# A nanobody against a DUF1858 domain, edit by edit

The target was a DUF1858 domain-containing protein from Thermotogota: MLSELNENMTLKEIADLHPELYEILQHFGFNLNVGKMSSLKDACKKKGLNLPEVLKTLNRKVKELNQREKEIDEAIKKRKRDF

The starting binder was a nanobody of 115 residues: QLQLVESGGGLVQAGGSMRLSCAASRNIADLDVGWHRQAPGKQRELVAKIDGDDTDYADSVKGRFTISRDNTKNTVYLQMNSLKVEDTAVYYCAALDLEEVSLYWGQGTQVTVSS

This is the structural model for those sequences.
């Protein structure tokens, strides 16, 4: 399960958590080759992006990923219970 | 569920022009749609993005590339002018649904710029 993300996390820390988080950062246009050590706050300021909206989008993905993991775990439990 | 299909790639001489198309399987007016590219041995990078009327470009393509959208055709275009050999890459269309936070990718189209 992934914890809620915050503005002080680096792009590297967020990107390393899950491939889908990496892809969303890439789609926002962040430079993940050279600027990975910048905090999300600083990276948004540099790009002129709205930090609250970017953070909201990333945390909605975290919630979706956590829900997906719960659904997979529940499906596995159902199969074991049936046999 | 959203399917994206790129077309329009191919071989072009340096200095030439090419237009890529990204056809979507449903309405994309409310989506954040972008073109990415991946050159051999390099990381995939955002080239151009359109969200509503707002556009954004990578510094390397500003003034040469134009992203546009035709919502009646569910299609996003990338007009590429003054092409350089370094623009050679596989170009991918990507769409981000901000409500469901789903990022959809096309299969890519090859663009090759010869000197």
């Amino acid at each position: 399960m992934l914890s809620e993300l915050n503005e002080n996390m680096t792009l590297k820390e967020i990107a390393d958590l899950h491939p889908e988080l990496y892809e969303i950062l890439q789609h926002f246009g962040f430079n993940l080759n050279v600027g990975k050590m910048s905090s999300l706050k600083d990276a948004c300021k540099k790009k002129g992006l709205n930090l609250p909206e970017v953070l909201k989008t990333l945390n909605r993905k975290v919630k979706e990923l956590n829900q997906r993991e719960k659904e997979i775990d529940e499906a596995i439990k159902k199969r074991k219970r049936d046999f | 569920q959203l399917q994206l299909v790129e077309s329009g790639g191919g071989l072009v001489q340096a200095g030439g022009s090419m237009r890529l198309s990204c056809a979507a399987s449903r309405n994309i007016a409310d989506l954040d749609v972008g073109w990415h590219r991946q050159a051999p041995g390099k990381q995939r990078e955002l080239v151009a993005k359109i969200d509503g009327d707002d556009t954004d470009y990578a510094d390397s393509v500003k003034g040469r590339f134009t992203i546009s959208r035709d919502n009646t055709k569910n299609t996003v275009y990338l007009q590429m002018n003054s092409l350089k050999v370094e623009d050679t890459a596989v170009y991918y269309c990507a769409a981000l649904d901000l409500e469901e936070v789903s990022l959809y990718w096309g299969q890519g189209t090859q663009v090759t710029v010869s000197s």

The site was largely helical, with one stretch of the target running from Tyr22 to Asn33 and another around Thr57, Arg60 and Lys61. The nanobody's three binding loops, CDR1 to CDR3, converged on target His27, and CDR3 also reached the second stretch. Its framework took part too, through His36, Gln43, Arg44, Leu46 and Trp105. Numbering is sequential along each chain, without an antibody scheme.

Every structure and outcome here was computed, and none was measured in a laboratory. Each round made one edit to the running best, which was replaced only when the variant ranked higher.

## CDR3 against the helices

The first round changed binder Leu103 to Tyr, and the binding prediction was a large loss. Leucine had rested against target Glu23 and His27, whereas the tyrosine variant could not be placed on the target with confidence. A longer, rigid aromatic side chain may not have fitted the space beside this helix.

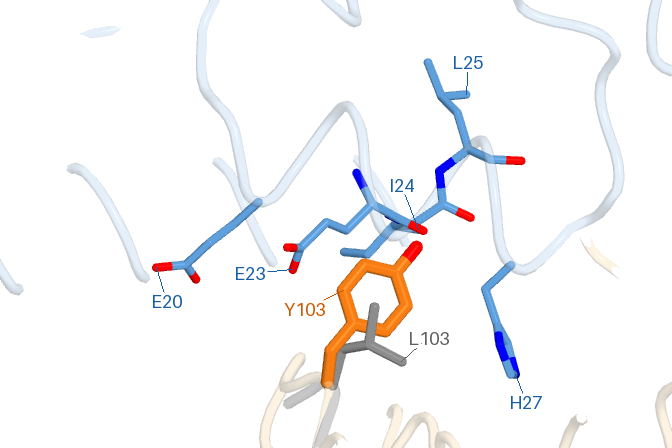
Binder Leu103 (gray) to Tyr (orange), overlaid on the earlier pose, with target residues including Glu23, Ile24 and His27 in blue. Dashes in these pictures mark polar contacts in a single prediction; only those that persist from model to model count as bonds in the text.

Binder Val101 to Ile was modelled as an affinity-reducing change. Valine had nestled against target Thr57, Arg60 and Lys61, with a backbone hydrogen bond to Lys61. Isoleucine yielded no reliable pose. Since it adds just one carbon and remains hydrophobic, the result suggested that room was limited here.

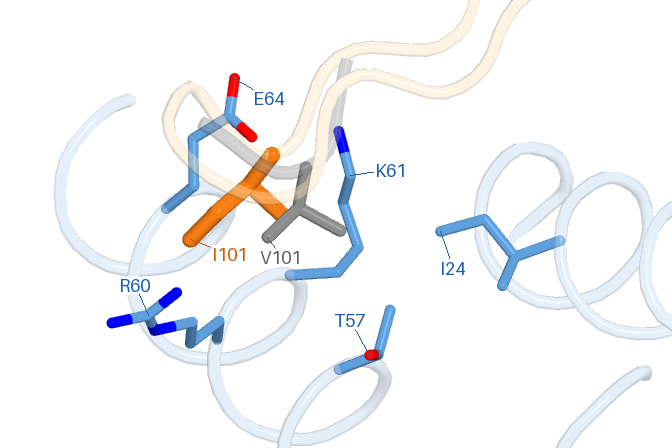
Binder Val101 to Ile, overlaid on the earlier pose, with target Thr57, Arg60 and Lys61.

## The aspartates of CDR1 and CDR2

With its Asp32 changed to Arg, the binder was expected to bind far less tightly. Aspartate had held target His27 through both backbone and side-chain hydrogen bonding, and the variant had no dependable placement. A short carboxylate can accept a hydrogen bond from histidine, a role that long, positively charged arginine probably could not fill.

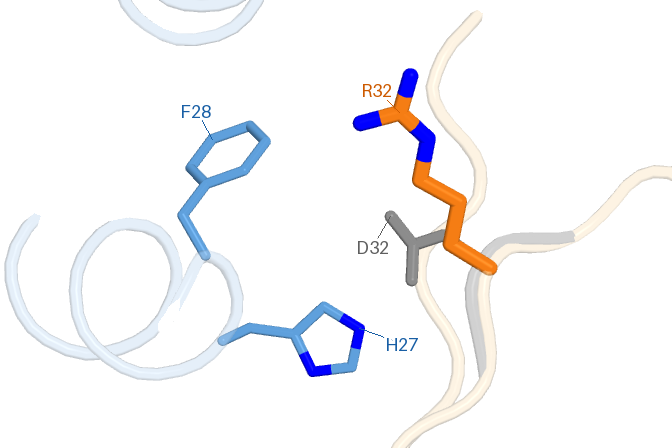
Binder Asp32 to Arg, overlaid on the earlier pose, with target His27 and Phe28.

Swapped into the running best, Asp56 to Gly impaired predicted binding. The aspartate had formed a salt bridge with target Lys47, and the glycine variant's position was uncertain. Removing the charge pair was a plausible cause, although glycine could also have made the binder's backbone more flexible.

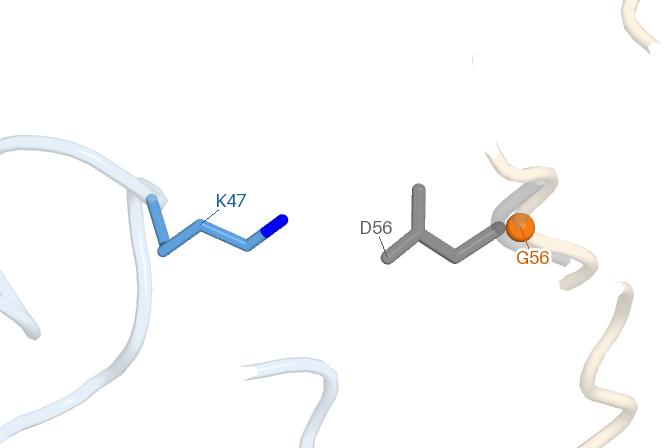
Binder Asp56 to Gly, with target Lys47.

## The aliphatic side chains of CDR3

When binder Leu96 was changed to Val, modelled engagement with the target faded sharply. Leucine had lain against target His27, but no convincing complex emerged with valine. Both are hydrophobic, so shape was the likelier issue: valine is shorter and branches closer to the backbone, and may have fallen short of the ring.

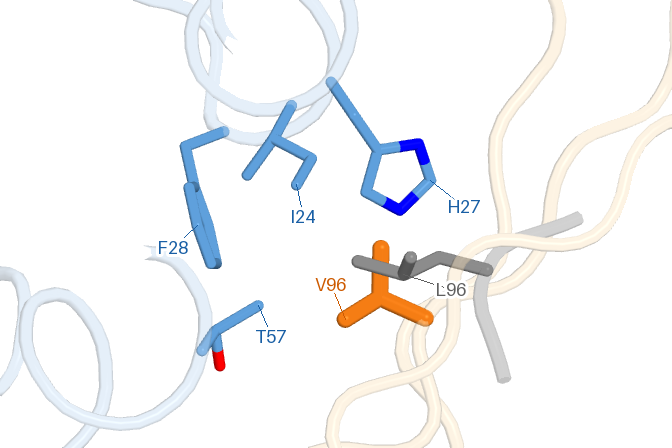
Binder Leu96 to Val, with target Ile24, His27, Phe28 and Thr57.

Next came binder Leu103 to Ile, predicted to bind about as tightly as the running best. Isoleucine touched target Glu23 and His27 just as leucine had. The position apparently accepted another aliphatic side chain of the same size, but with no advantage to the edit, leucine stayed.

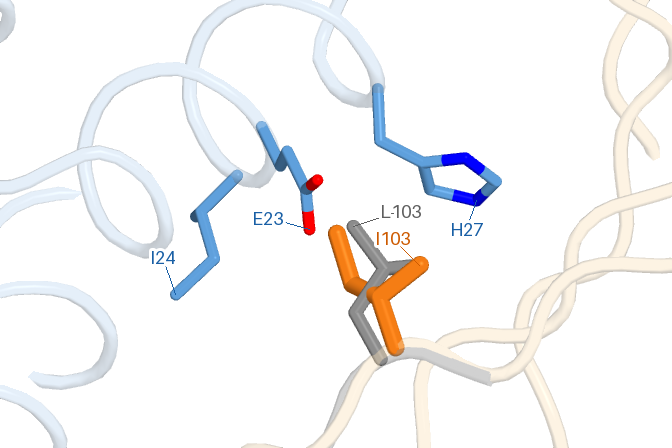
Binder Leu103 to Ile, with target Glu23, Ile24 and His27.

The binding prediction for binder Val101 to Ala was a gain, and this variant became the running best. Alanine kept the packing against target Thr57, Arg60 and Lys61, along with the backbone hydrogen bond to Lys61. Elsewhere in the loop, binder Leu96 now reached target Ile24, and binder Leu98 reached target Phe28. The smaller side chain may have let CDR3 settle closer, which would also fit the earlier loss with isoleucine. Trimming one residue can improve its neighbours' contacts.

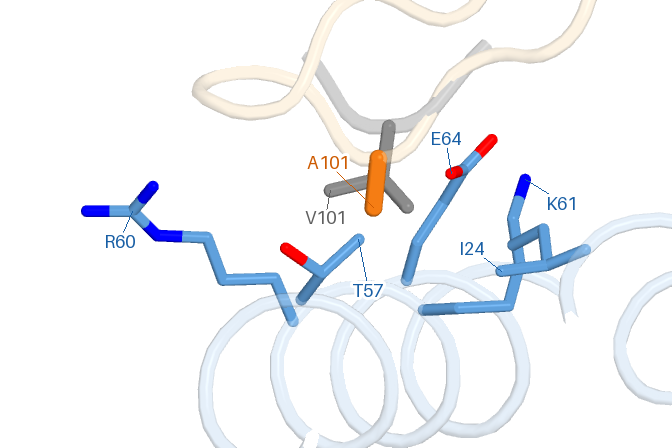
Binder Val101 to Ala, with target Ile24, Thr57, Arg60, Lys61 and Glu64.

Binder Leu96 to Arg was computed to be a strongly affinity-reducing change. In the new running best, leucine sat against target Ile24, His27 and Phe28, a mostly nonpolar patch. The arginine variant gave no trustworthy pose, perhaps because a long, charged side chain is costly to bury on such a surface.

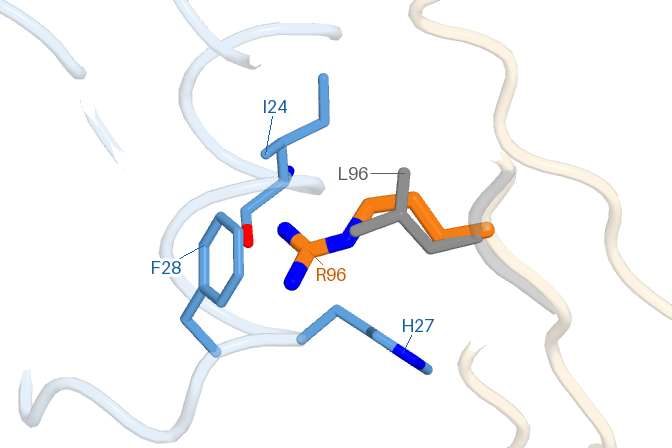
Binder Leu96 to Arg, overlaid on the earlier pose, with target Ile24, His27 and Phe28.

## Beside target Arg60

With its Glu99 changed to Trp, the binder was expected to bind less tightly. Glutamate had made a salt bridge with target Arg60 in the running best. Tryptophan leaned on that arginine instead, and binder Leu98 gained a backbone hydrogen bond to target Thr57. These new contacts apparently did not repay the loss of the charge pair.

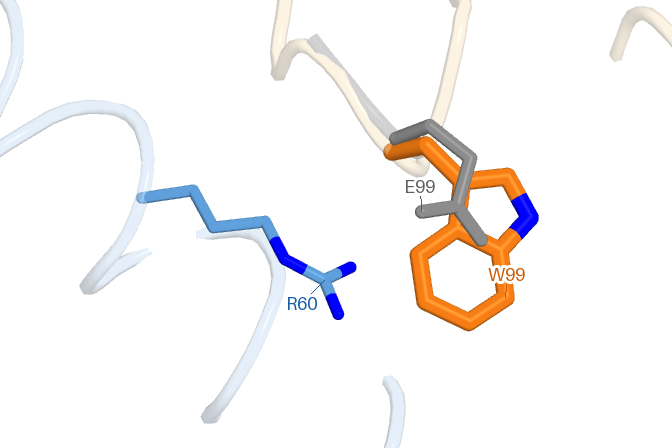
Binder Glu99 to Trp, with target Arg60.

Introduced into the running best, Ala101 to Gln severely impaired modelled binding. Alanine had fitted against target Thr57, Arg60 and Lys61, while glutamine left the arrangement of the complex in doubt. Its greater length probably crowded the helix, in line with the preference for alanine over valine and valine over isoleucine.

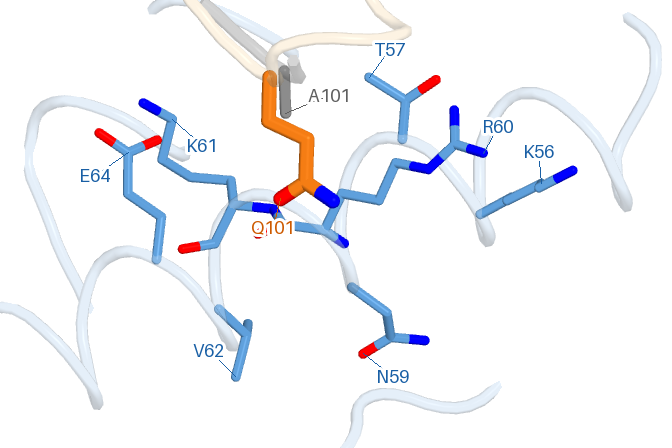
Binder Ala101 to Gln, overlaid on the earlier pose, with target Thr57, Arg60, Lys61 and Glu64.

## Target His27 and the neighbouring helix

With binder Gly34 changed to His, predicted engagement fell steeply. This CDR1 glycine had only grazed target His27, and the variant could not be positioned reliably. An imidazole ring probably needed space that was unavailable. A glycine with little contact does not necessarily mark a gap waiting to be filled.

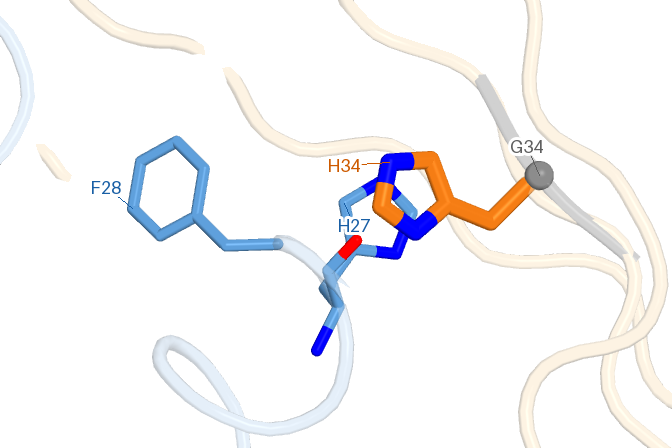
Binder Gly34 to His, overlaid on the earlier pose, with target His27 and Phe28.

The next edit was binder Ala101 to Glu, predicted to give a far looser binder than the running best. Alanine's contacts with target Thr57, Arg60 and Lys61 gave way to an uncertain pose. Two positive neighbours might seem to invite a negative charge, but glutamate fared badly, as neutral glutamine had, suggesting that size outweighed any attraction.

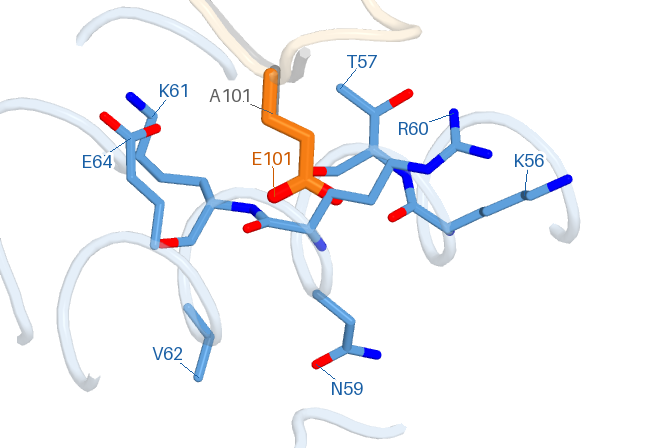
Binder Ala101 to Glu, overlaid on the earlier pose, with target Thr57, Arg60, Lys61 and Glu64.

For binder Leu96 to Gln, the computed result was a large loss of binding. Leucine had covered target Ile24, His27 and Phe28, and glutamine produced no well-defined complex. It is broadly similar in size, so its polar amide was the likely mismatch with this patch.

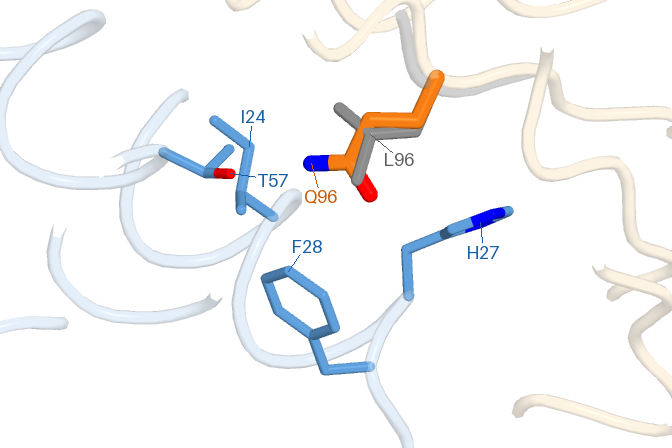
Binder Leu96 to Gln, overlaid on the earlier pose, with target Ile24, His27, Phe28 and Thr57.

Binder Leu96 to Asn was predicted to reduce affinity greatly. Asparagine branches at the same point as leucine, yet no credible pose replaced the packing against target Ile24, His27 and Phe28. Taken with valine, arginine and glutamine, it suggested that this position needed both leucine's reach and its nonpolar surface.

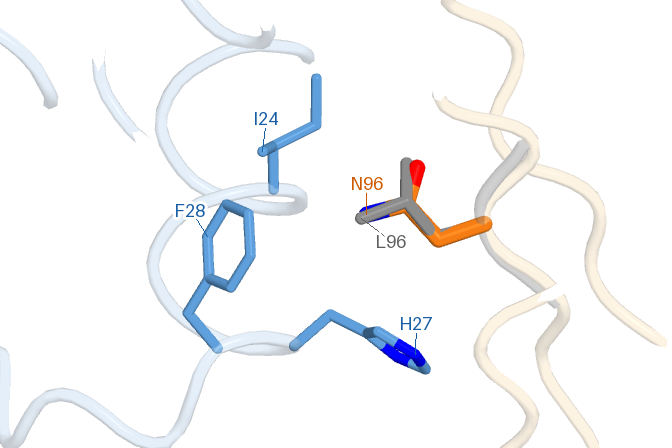
Binder Leu96 to Asn, overlaid on the earlier pose, with target Ile24, His27 and Phe28.

With its Val33 changed to Ala, the binder was expected to hold the target less tightly. Either residue merely brushed target His27, but binder Lys49 lost its packing against that histidine. The effect may have been indirect, with valine helping to support the shape of the surrounding binder surface.

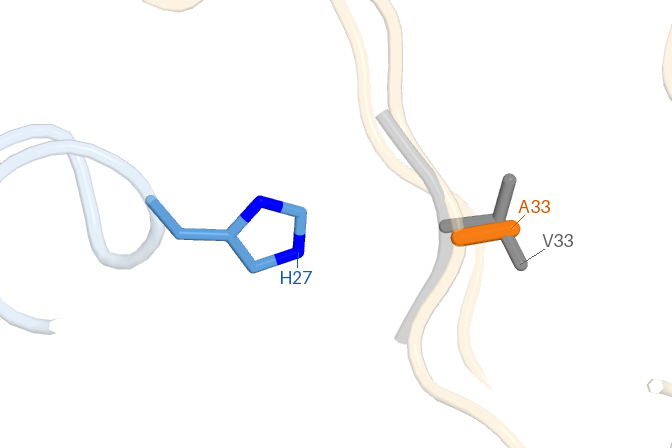
Binder Val33 to Ala, with target His27.

Placed in the running best, Leu103 to His greatly weakened predicted binding. Leucine had pressed against target Glu23 and His27, whereas the histidine variant had no secure placement. With tyrosine also disfavored and isoleucine tolerated, the position seemed to prefer an aliphatic side chain to a ring bearing polar atoms.

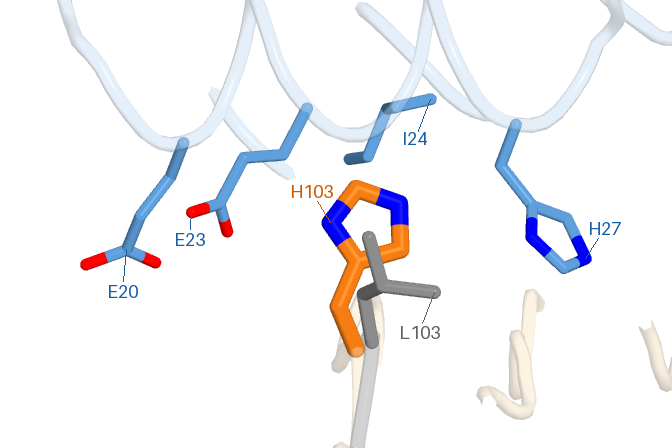
Binder Leu103 to His, overlaid on the earlier pose, with target Glu20, Glu23, Ile24 and His27.

## The margins of the interface

When binder Asp51 in CDR2 was changed to Tyr, modelled engagement strengthened, and the edit was carried forward. Neither residue made a persistent contact with the target, so the contacts did not explain the gain. Binder Lys49 again lost its packing against target His27, which cautioned against blaming that loss alone for the result at position 33.

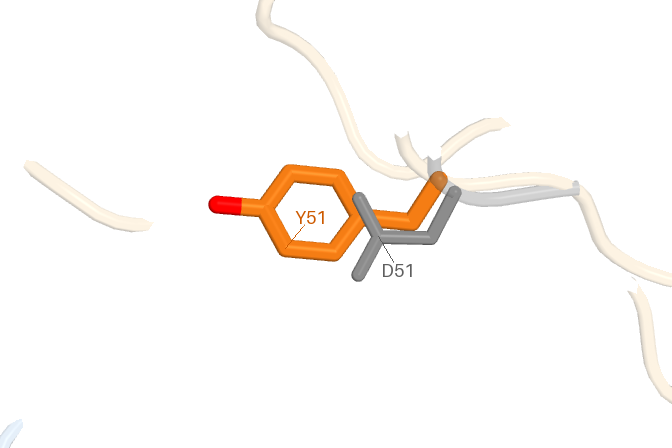
Binder Asp51 to Tyr, with no target residue close enough to be drawn.

Binder Glu100 to Thr followed, giving a predicted tighter binder than the running best, and it was kept. Both residues only skimmed target Glu64. Removing a negative charge near that glutamate may have eased repulsion, although no new contact appeared to support this reading.

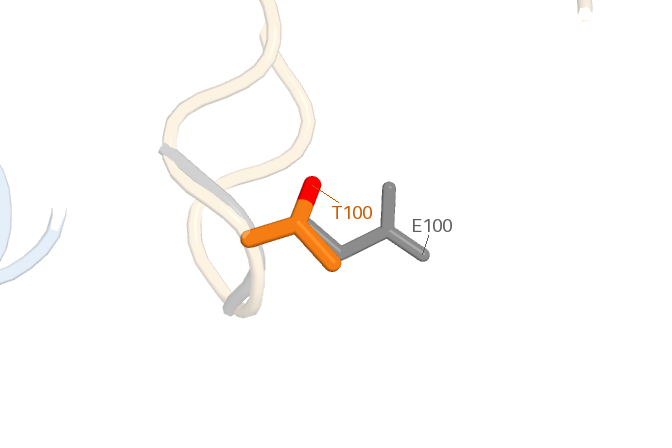
Binder Glu100 to Thr, with no target residue near enough to be shown.

## The whole interface

The overall best design carried Val101 to Ala, Asp51 to Tyr and Glu100 to Thr. It ranked far above the start, and its interface was predicted with confidence.

Its sequence was: QLQLVESGGGLVQAGGSMRLSCAASRNIADLDVGWHRQAPGKQRELVAKIYGDDTDYADSVKGRFTISRDNTKNTVYLQMNSLKVEDTAVYYCAALDLETASLYWGQGTQVTVSS

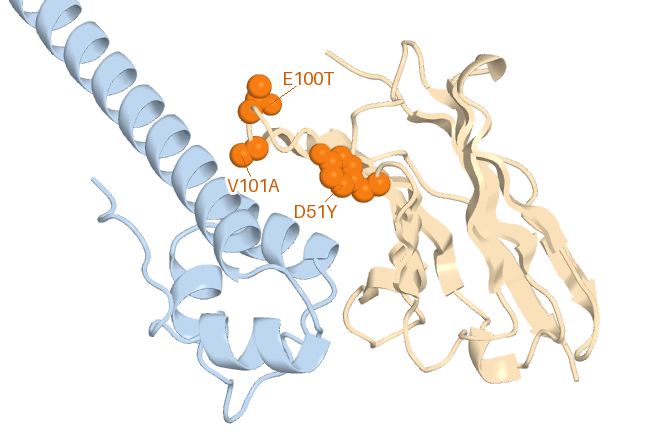
The whole final complex, with the target pale blue, the binder pale orange, and the changed binder side chains Tyr51, Thr100 and Ala101 as orange spheres.

The predictions favored a binder that surrounded target His27, with hydrogen bonds from binder Asp32 and His36 and aliphatic packing from CDR3. Binder position 96 did best with leucine against target Ile24, His27 and Phe28, while position 103 accepted leucine or isoleucine. At binder position 101, facing target Thr57, Arg60 and Lys61, they favored alanine, the smallest residue tried.

Other contacts were present in the model but never tested by an edit, as was true of binder His36. Binder Leu98 lay against target Phe28 and Thr57, and binder Leu46 against target Gly29. Target Glu23 formed a salt bridge with binder Arg44 and a hydrogen bond with binder Trp105, while binder Gln43 hydrogen-bonded to target Tyr22.

Acidic residues had to be judged individually. The predictions favored keeping binder Asp56 and Glu99, which had salt bridges when edited, although neither bridge was among the final design's main contacts. At binder positions 51 and 100, where the acids had no such target partner, they preferred tyrosine and threonine respectively.

The binder edits they argued against were added bulk at 34 or 101, shorter or polar side chains at 96, tyrosine or histidine at 103, arginine at 32 and alanine at 33.